# Mutating an antibody Fv against a Hoeflea cupredoxin domain-containing protein

Target sequence: MSSITRRQFGGVLAAGCAGLLLGAREGRAATTHQIEIKSFHFKPERLVIKAGDTVEWVNHDIAPHTATADDKSWDTKTLRKNKSGSITFADAGTQTYYCKFHRKMVGEIIIE

Starting Fv, numbered sequentially along each chain: VH: QVQLVESGGGVVQPGRSLRLSCAASGFTFSDYSMHWVRQAPGKGLEWVAIIRSDDGKKYYADSVKGRFTISRDNSKNTLHLQMNSLRAEDTAIYYCARDAKYSGYGYSTGIMDVWGQGTTVTVSS VL: QSVLTQPPSVSEAPRQRVTISCSGSSSDMDDLVINWYQQFPGKAPKLLIYYDTLRASGVSDRFSGSKSGTSASLAISGLQSEDEAYYYCAAWDHDIDAMVFGGGTKLTVL

In silico complex, binder last:
Amino acid sequence: MSSITRRQFGGVLAAGCAGLLLGAREGRAATTHQIEIKSFHFKPERLVIKAGDTVEWVNHDIAPHTATADDKSWDTKTLRKNKSGSITFADAGTQTYYCKFHRKMVGEIIIE
Amino acid sequence: QVQLVESGGGVVQPGRSLRLSCAASGFTFSDYSMHWVRQAPGKGLEWVAIIRSDDGKKYYADSVKGRFTISRDNSKNTLHLQMNSLRAEDTAIYYCARDAKYSGYGYSTGIMDVWGQGTTVTVSS
Amino acid sequence: QSVLTQPPSVSEAPRQRVTISCSGSSSDMDDLVINWYQQFPGKAPKLLIYYDTLRASGVSDRFSGSKSGTSASLAISGLQSEDEAYYYCAAWDHDIDAMVFGGGTKLTVL
């Protein structure tokens, strides 16, 4: 069965289950986080997520914006007013990014 | 009243220089990026250069790189274009134009919301 | 570098609707922000449309901009003789840090 190998006594038991899916038995569901683009700012400017999570940028400005990785490895492309774009981050690390139309607009995603 | 007025055009021989000026009034000049755009007789619009308000960076069309220099004097509300090594293909009406601002000091939008009436440069032998 | 292509001329009868197209040399027009300018002969250009679809201050609602994945369009409804002019699309190309104008379209009102 599963997955959980614990020497349990009355105190802890987890029938852990799920052997075949061993890597998934306590797996956290992936989360989608939202960053609002408003008044030429990414809100929040700095976001901490876990590997496998998704970030969605939603543009509330009439001006168009992007979220573009500093190293160009990912890009939401142009987000018009009320449009959104998403990026899923598989690997731990730090991703710095900017709006390619407004280069002083910067943000940071920290993937744990 | 927002206004841009160009001056300094004239007739010159190939290889010579001219300096264009653009006087701005009715707005806070130092807050806006500024462009030069030209139009040869009977032809379309051709972008020439920008000077950014936030960092002072300058960008040029390939056709004028190394020959033209854009500059500004914020204390006198003037924009300039120094044109060296002029060629016949530089013959045009030269417009100055204001880059629009929709938030944030110093952003360049690439939208030209105010234009002058132009000054004519003729380069002929 | 992007090249913006416009038809050299379009014409239409008064009170009708006309559309002026603007297509990029690349297939990714969604990454460009298209602005439109009107120019009467002997006059400076005037901004009509910015951010693909927004009208500049004082521009009649007979003018409208749109953009799809392959092209942008300026539409003029209720054509009037005063609409005879040249119309230019333009975009800032962030890859080369330069402004690009289309070749311009002459509108004739028949």
């Amino acid at each position: 069965m599963s997955s959980i190998t614990r020497r349990q006594f009355g105190g802890v038991l987890a029938a852990g289950c799920a052997g075949l899916l061993l890597g998934a038995r306590e797996g956290r569901a992936a989360t989608t986080h939202q960053i609002e683009i408003k008044s030429f700012h990414f809100k929040p400017e700095r976001l901490v997520i876990k590997a496998g999570d998704t970030v969605e940028w939603v543009n509330h400005d009439i001006a168009p914006h992007t979220a573009t990785a500093d190293d160009k490895s990912w890009d939401t492309k142009t987000l018009r007013k009320n449009k959104s774009g998403s990026i899923t981050f598989a690997d731990a690390g730090t991703q710095t990014y900017y709006c390619k139309f407004h280069r002083k607009m910067v943000g940071e995603i920290i993937i744990e | 009243q927002v206004q841009l007025v160009e001056s300094g055009g004239g007739v010159v021989q190939p290889g010579r220089s001219l300096r264009l000026s653009c006087a701005a009034s009715g707005f806070t000049f130092s807050d806006y990026s500024m462009h030069w755009v030209r139009q040869a007789p009977g032809k379309g619009l051709e972008w020439v250069a920008i000077i950014r308000s936030d960092d002072g960076k300058k960008y040029y069309a390939d056709s004028v790189k190394g020959r033209f220099t854009i500059s500004r004097d914020n204390s006198k509300n003037t924009l300039h274009l120094q044109m060296n090594s002029l060629r016949a293909e530089d013959t045009a009406i030269y417009y100055c134009a204001r880059d629009a601002k929709y938030s944030g000091y110093g952003y360049s939008t690439g939208i030209m919301d105010v234009w002058g009436q132009g000054t004519t440069v003729t380069v002929s032998s | 570098q992007s090249v913006l292509t416009q038809p050299p001329s379009v014409s239409e009868a008064p009170r009708q609707r006309v559309t002026i197209s603007c297509s990029g040399s690349s297939s990714d027009m969604d990454d460009l922000v298209i602005n439109w300018y009107q120019q009467f002969p002997g006059k400076a250009p005037k901004l009509l449309i910015y951010y693909d679809t927004l009208r500049a201050s004082g521009v009649s609602d007979r003018f409208s901009g749109s953009k799809s994945g392959t092209s942008a369009s300026l539409a003029i409804s209720g054509l009037q003789s005063e609409d005879e002019a040249y119309y230019y699309c333009a975009a800032w190309d962030h890859d080369i840090d330069a402004m690009v104008f289309g070749g311009g379209t002459k509108l004739t009102v028949l």

All structures and binding effects here come from prediction, not laboratory measurement.

## Step 1: heavy S108N and light D30E

Heavy Ser108 grazes the target's Phe101, and light Asp30 hydrogen-bonds through its backbone to the target's Thr78. The double mutant outperforms the starting design in silico and becomes the current lead.

Asn108 still only grazes Phe101. The backbone of Glu30 now bonds to the target's Arg80, while light Asp31 takes over Thr78. This rearrangement may help, but neither mutation is tested alone.

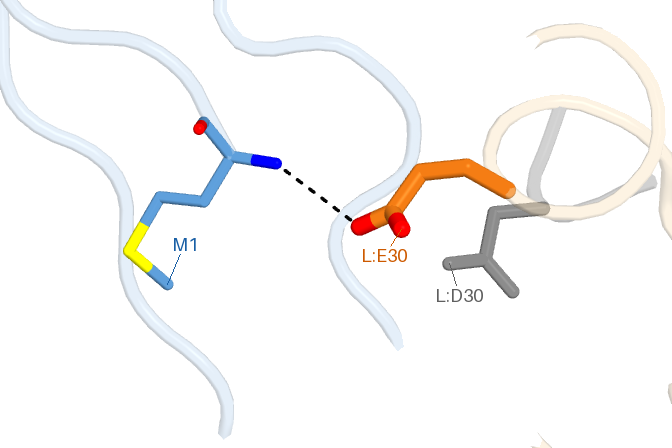
Light D30E with target Met1, showing the old side chain in gray, the new in orange and the target in blue. Only one of the repeated predictions is pictured each time, with dashes for its possible hydrogen bonds; the text counts only contacts that most of the models share.

## Step 2: heavy Y105E

Tyr105, in CDR-H3, rests against the target's Phe40. Glutamate here is predicted to be neutral and is not kept.

Glu105 finds no steady partner, and light His94 loses its hydrogen bond to the target's Lys100 backbone. Neither lost contact seems essential here.

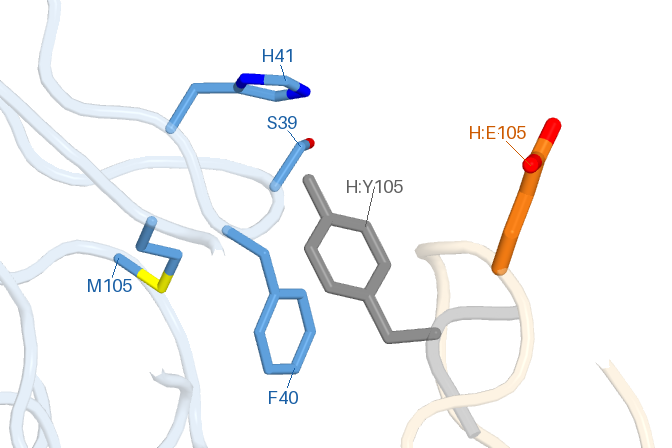
Heavy Y105E with target Ser39, Phe40, His41 and Met105.

## Step 3: light T53D and M99Y

Neither Thr53 nor Met99 contacts the target consistently. Predicted affinity hardly changes, so the current lead stays.

The replacements also lack steady contacts, and light Asp31 loses a hydrogen bond to the target's Thr78 at no apparent cost.

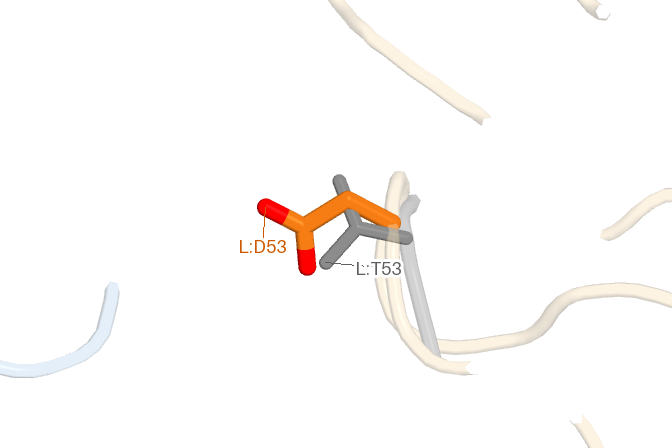
Light T53D, with no target residue close enough to draw.

## Step 4: heavy S103F and light D97Y

Heavy Ser103 sits against the target's Phe40, while light Asp97 has no steady partner in the current lead. The pair underperforms in silico and is discarded.

No reliable binding arrangement emerges. Phenylalanine may be too large for the serine's space, but either mutation could be responsible.

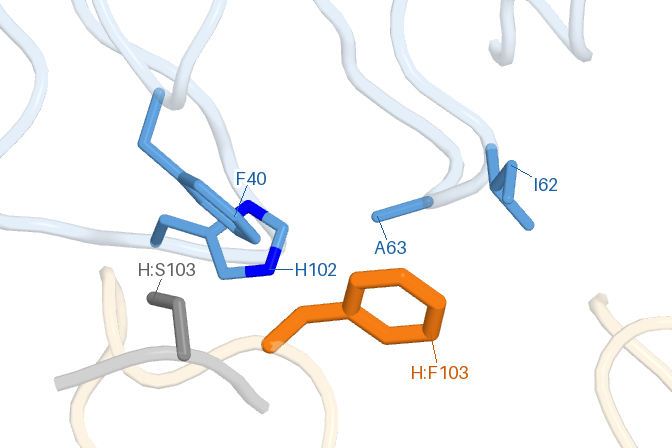
Heavy S103F, overlaid on the earlier pose, with target Phe40, Ile62, Ala63 and His102.

## Step 5: heavy Y107D

Tyr107 only brushes the target's Phe101 and His102 in the current lead. The variant scores about level with it and is set aside.

Asp107 lies against His102. With the tyrosine so loosely engaged, there may be little to lose.

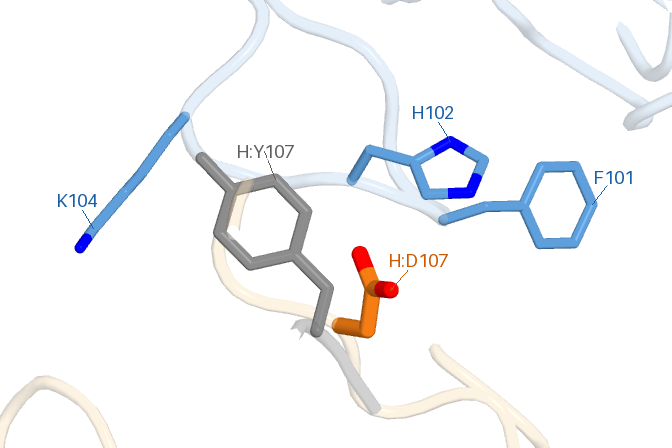
Heavy Y107D with target Phe101, His102 and Lys104.

## Step 6: heavy Y59Q and light V33Y

Heavy Tyr59 has no lasting contact, whereas light Val33 nestles against the target's Pro64 and Phe101. Predicted affinity decreases sharply, and both mutations are dropped.

The antibody cannot be placed with confidence. A bulky tyrosine may crowd the valine's nonpolar spot, though Y59Q could also contribute.

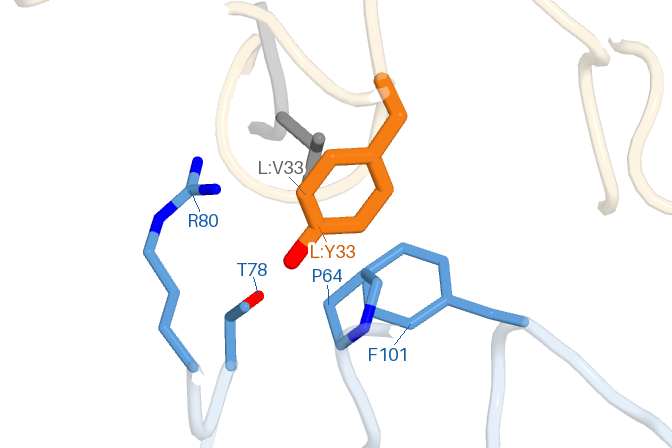
Light V33Y with target Pro64, Thr78, Arg80 and Phe101.

## Step 7: light H94F

His94, in CDR-L3, lies against the target's Lys100 and Phe101 and hydrogen-bonds to the Lys100 backbone. Phenylalanine is predicted to be beneficial and joins the current lead.

Phe94 keeps the packing without the hydrogen bond. A nonpolar ring probably suits the neighboring aromatic ring and the lysine's hydrocarbon stem, and it is easier to strip of water than histidine.

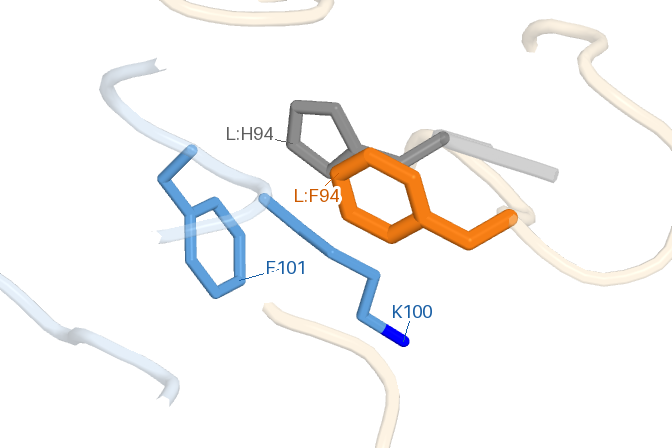
Light H94F with target Lys100 and Phe101.

## Step 8: light Y51L

Tyr51, in CDR-L2, covers the target's Ala63 and Pro64. The variant scores below the current lead and is not kept.

Leu51 touches Ile62 and Pro64, leaving Ala63 to heavy Tyr102. Heavy Tyr105 loses the target's His41, and light Leu54 loses Ile62. The cost may lie in this reshuffling more than in leucine itself.

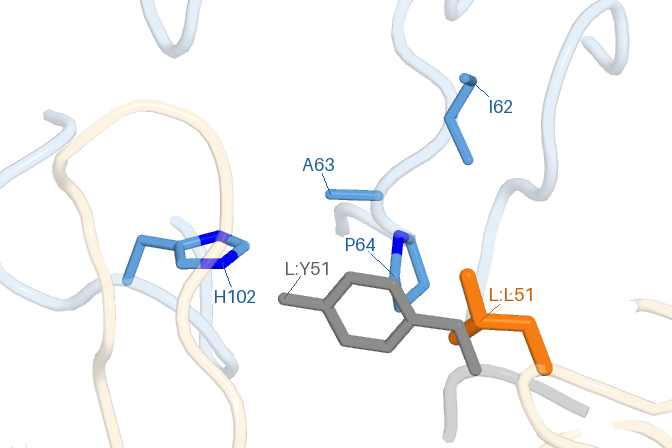
Light Y51L with target Ile62, Ala63, Pro64 and His102.

## Step 9: light L54V

Leu54 leans on the target's Ile62. Predicted affinity is essentially unchanged, and leucine stays.

The shorter valine scarcely reaches Ile62, but light Tyr51 picks up that contact, perhaps compensating.

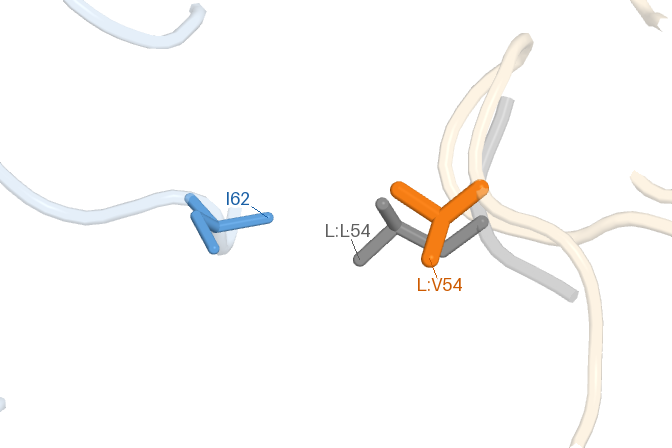
Light L54V with target Ile62.

## Step 10: heavy G110D

Gly110, in CDR-H3, makes no steady contact with the target. Predicted affinity increases, and this variant becomes the current lead.

Asp110 has no steady contact either. However, heavy Tyr102 now presses on the target's Ala63 and His102 and hydrogen-bonds to the latter, while heavy Tyr105 releases His41 and light Leu54 releases Ile62. Replacing a flexible glycine may help indirectly by settling the loop.

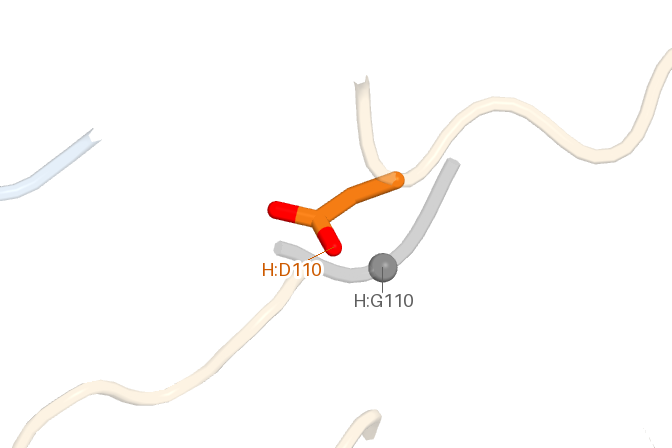
Heavy G110D, with no target residue near enough to show.

## Step 11: heavy Y102K

Tyr102 packs against the target's Phe40, Ala63 and His102, with a hydrogen bond to that histidine. Lysine is predicted to be deleterious and is rejected.

Lys102 holds no steady contact, and heavy Tyr107 loses the target's Lys104. A flexible, charged chain is probably a poor substitute for a broad ring on this largely nonpolar patch.

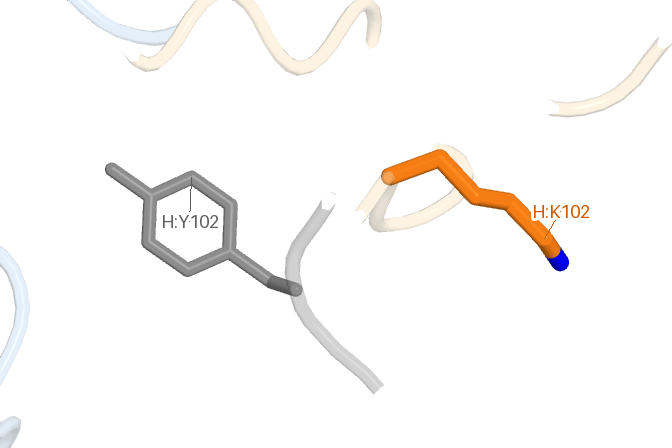
Heavy Y102K, with the old binder overlaid on the new pose and no target residue close enough to draw.

## Step 12: light E30F and Y51L

Glu30 now only skims the target's Thr78 and Arg80, while Tyr51 spans Ile62, Ala63 and Pro64. Together the mutations score above the current lead, and both are carried forward.

Phe30 bonds to Arg80 through its backbone, and Leu51 keeps only Pro64. Heavy Tyr102 gains Ile62 and lets go of the target's His102. Y51L alone underperformed in silico in step 8, so Phe30 is a tempting explanation, but heavy G110D has arrived since then and the credit cannot be assigned.

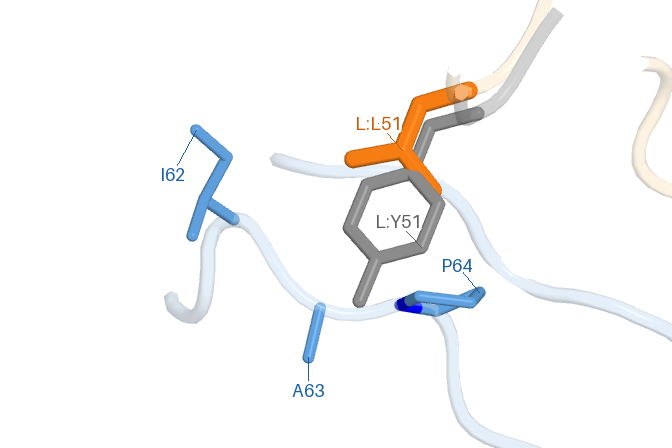
Light Y51L with target Ile62, Ala63 and Pro64.

## Step 13: heavy Y102H

Tyr102 now bridges the target's Phe40, Ile62 and Ala63. With histidine, predicted affinity is lower, so tyrosine remains.

The new side chain reaches only Phe40. Taken with the lysine result, this suggests that the patch needs a large, mostly nonpolar ring.

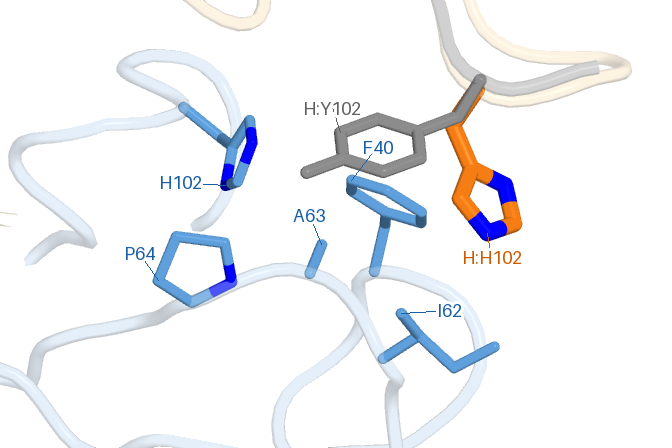
Heavy Y102H with target Phe40, Ile62, Ala63, Pro64 and His102.

## Step 14: heavy Y107F

Tyr107 now lies against the target's Phe40, His102 and Lys104. Phenylalanine underperforms in silico and is not adopted.

Phe107 retains Phe40 and His102 but loses Lys104, so the hydroxyl may extend the ring's reach to the lysine. Aspartate's neutral result in step 5 came when this position was barely engaged.

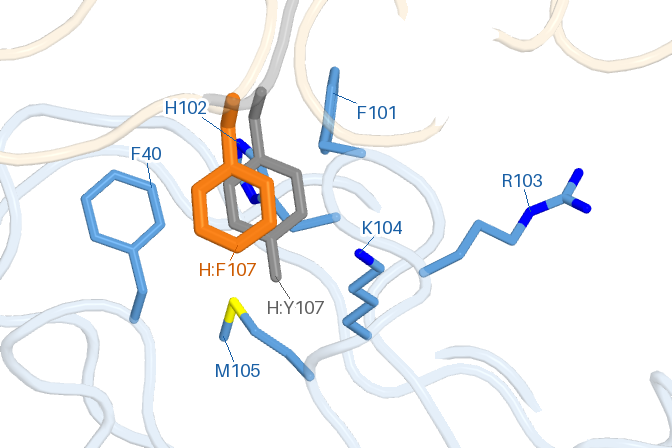
Heavy Y107F with target Phe40 and Phe101 through Met105.

## Step 15: heavy Y107T

Threonine replaces the same tyrosine, which touches the target's Phe40, His102 and Lys104. The variant scores far below the current lead and is discarded.

Thr107 just grazes the target's His102, the antibody shifts, and heavy Tyr102 loses Phe40, Ile62 and Ala63. In this lead, Tyr107 appears to brace the neighboring CDR-H3 contacts.

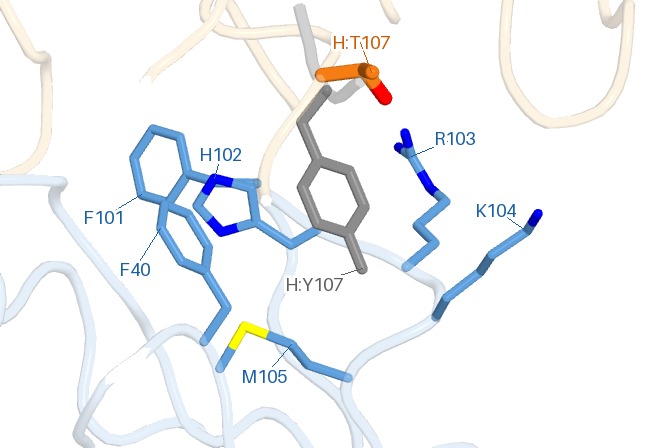
Heavy Y107T with target Phe40 and Phe101 through Met105.

## Step 16: light L32Y and D52N

Both positions hold the target's Arg80, Leu32 by a backbone hydrogen bond and Asp52 by a salt bridge. The pair is predicted to be strongly deleterious and is dropped.

No dependable pose results. Asparagine removes the charge that pairs with Arg80, and tyrosine might disturb CDR-L1, but their effects cannot be separated.

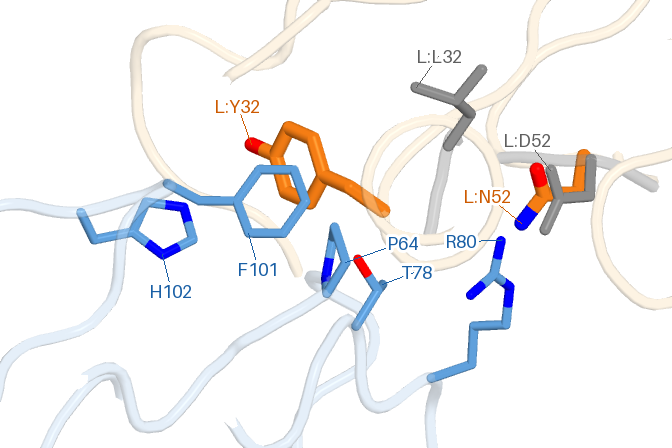
Light L32Y and D52N, overlaid on the earlier pose, with target Pro64, Thr78, Arg80, Phe101 and His102.

## Step 17: heavy Y105S and Y107N

Tyr105 rests on the target's Ser39 and Phe40, and Tyr107 on Phe40, His102 and Lys104. Predicted affinity is much lower, so the current lead stands.

Ser105 keeps only Phe40, and Asn107 loses Lys104. Small polar side chains probably cover this surface poorly. Steps 2 and 15 make position 107 the likelier cause, though this pair does not isolate it.

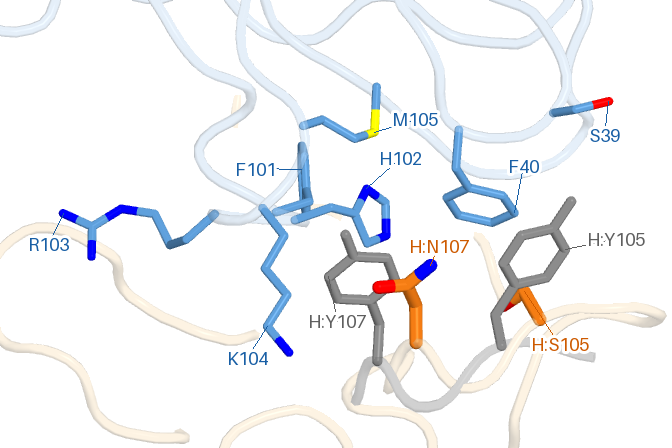
Heavy Y105S and Y107N with target Ser39, Phe40 and Phe101 through Met105.

## The resulting design

The best design overall comes from step 12 and carries heavy S108N and G110D with light D30F, Y51L and H94F. Its interface is confidently modelled, and its predicted affinity is far higher than at the start.

Its sequence: VH: QVQLVESGGGVVQPGRSLRLSCAASGFTFSDYSMHWVRQAPGKGLEWVAIIRSDDGKKYYADSVKGRFTISRDNSKNTLHLQMNSLRAEDTAIYYCARDAKYSGYGYNTDIMDVWGQGTTVTVSS VL: QSVLTQPPSVSEAPRQRVTISCSGSSSDMFDLVINWYQQFPGKAPKLLIYLDTLRASGVSDRFSGSKSGTSASLAISGLQSEDEAYYYCAAWDFDIDAMVFGGGTKLTVL

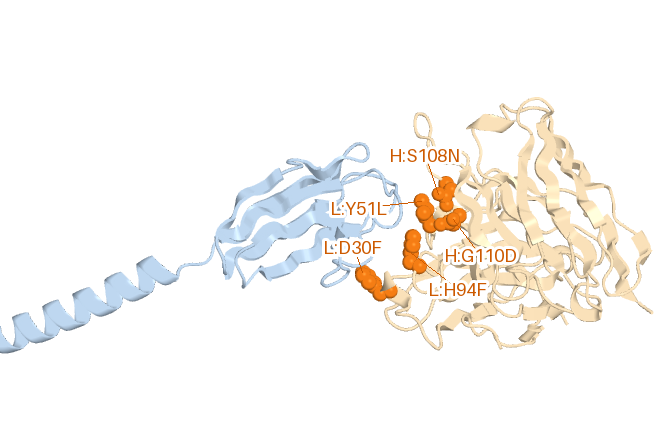
The final complex, with the target in pale blue, the binder in pale orange and the changed side chains as orange spheres.

## What this target wants from a binder

The predictions favor large aromatic side chains around the target's Phe40. Heavy Tyr102 extends to Ile62 and Ala63, and heavy Tyr107 to His102 and Lys104. Once these tyrosines are engaged, every replacement tried lowers predicted affinity. Heavy Tyr105 seems less critical, and aspartate at heavy 110 is favored over glycine, apparently for indirect reasons.

The modelled light chain supplies nonpolar packing: Phe94 against the target's Lys100 and Phe101, Val33 against Pro64 and Phe101, Leu51 against Pro64 and Leu54 against Ile62. It also meets the target's positive charges, with Asp31 pairing with Lys100 and Asp52 with Arg80, which the backbones of Phe30 and Leu32 also hold.

On evidence from paired mutations only, the predictions advise against adding bulk at heavy 103 or light 32 and 33, and against removing the charge at light 52.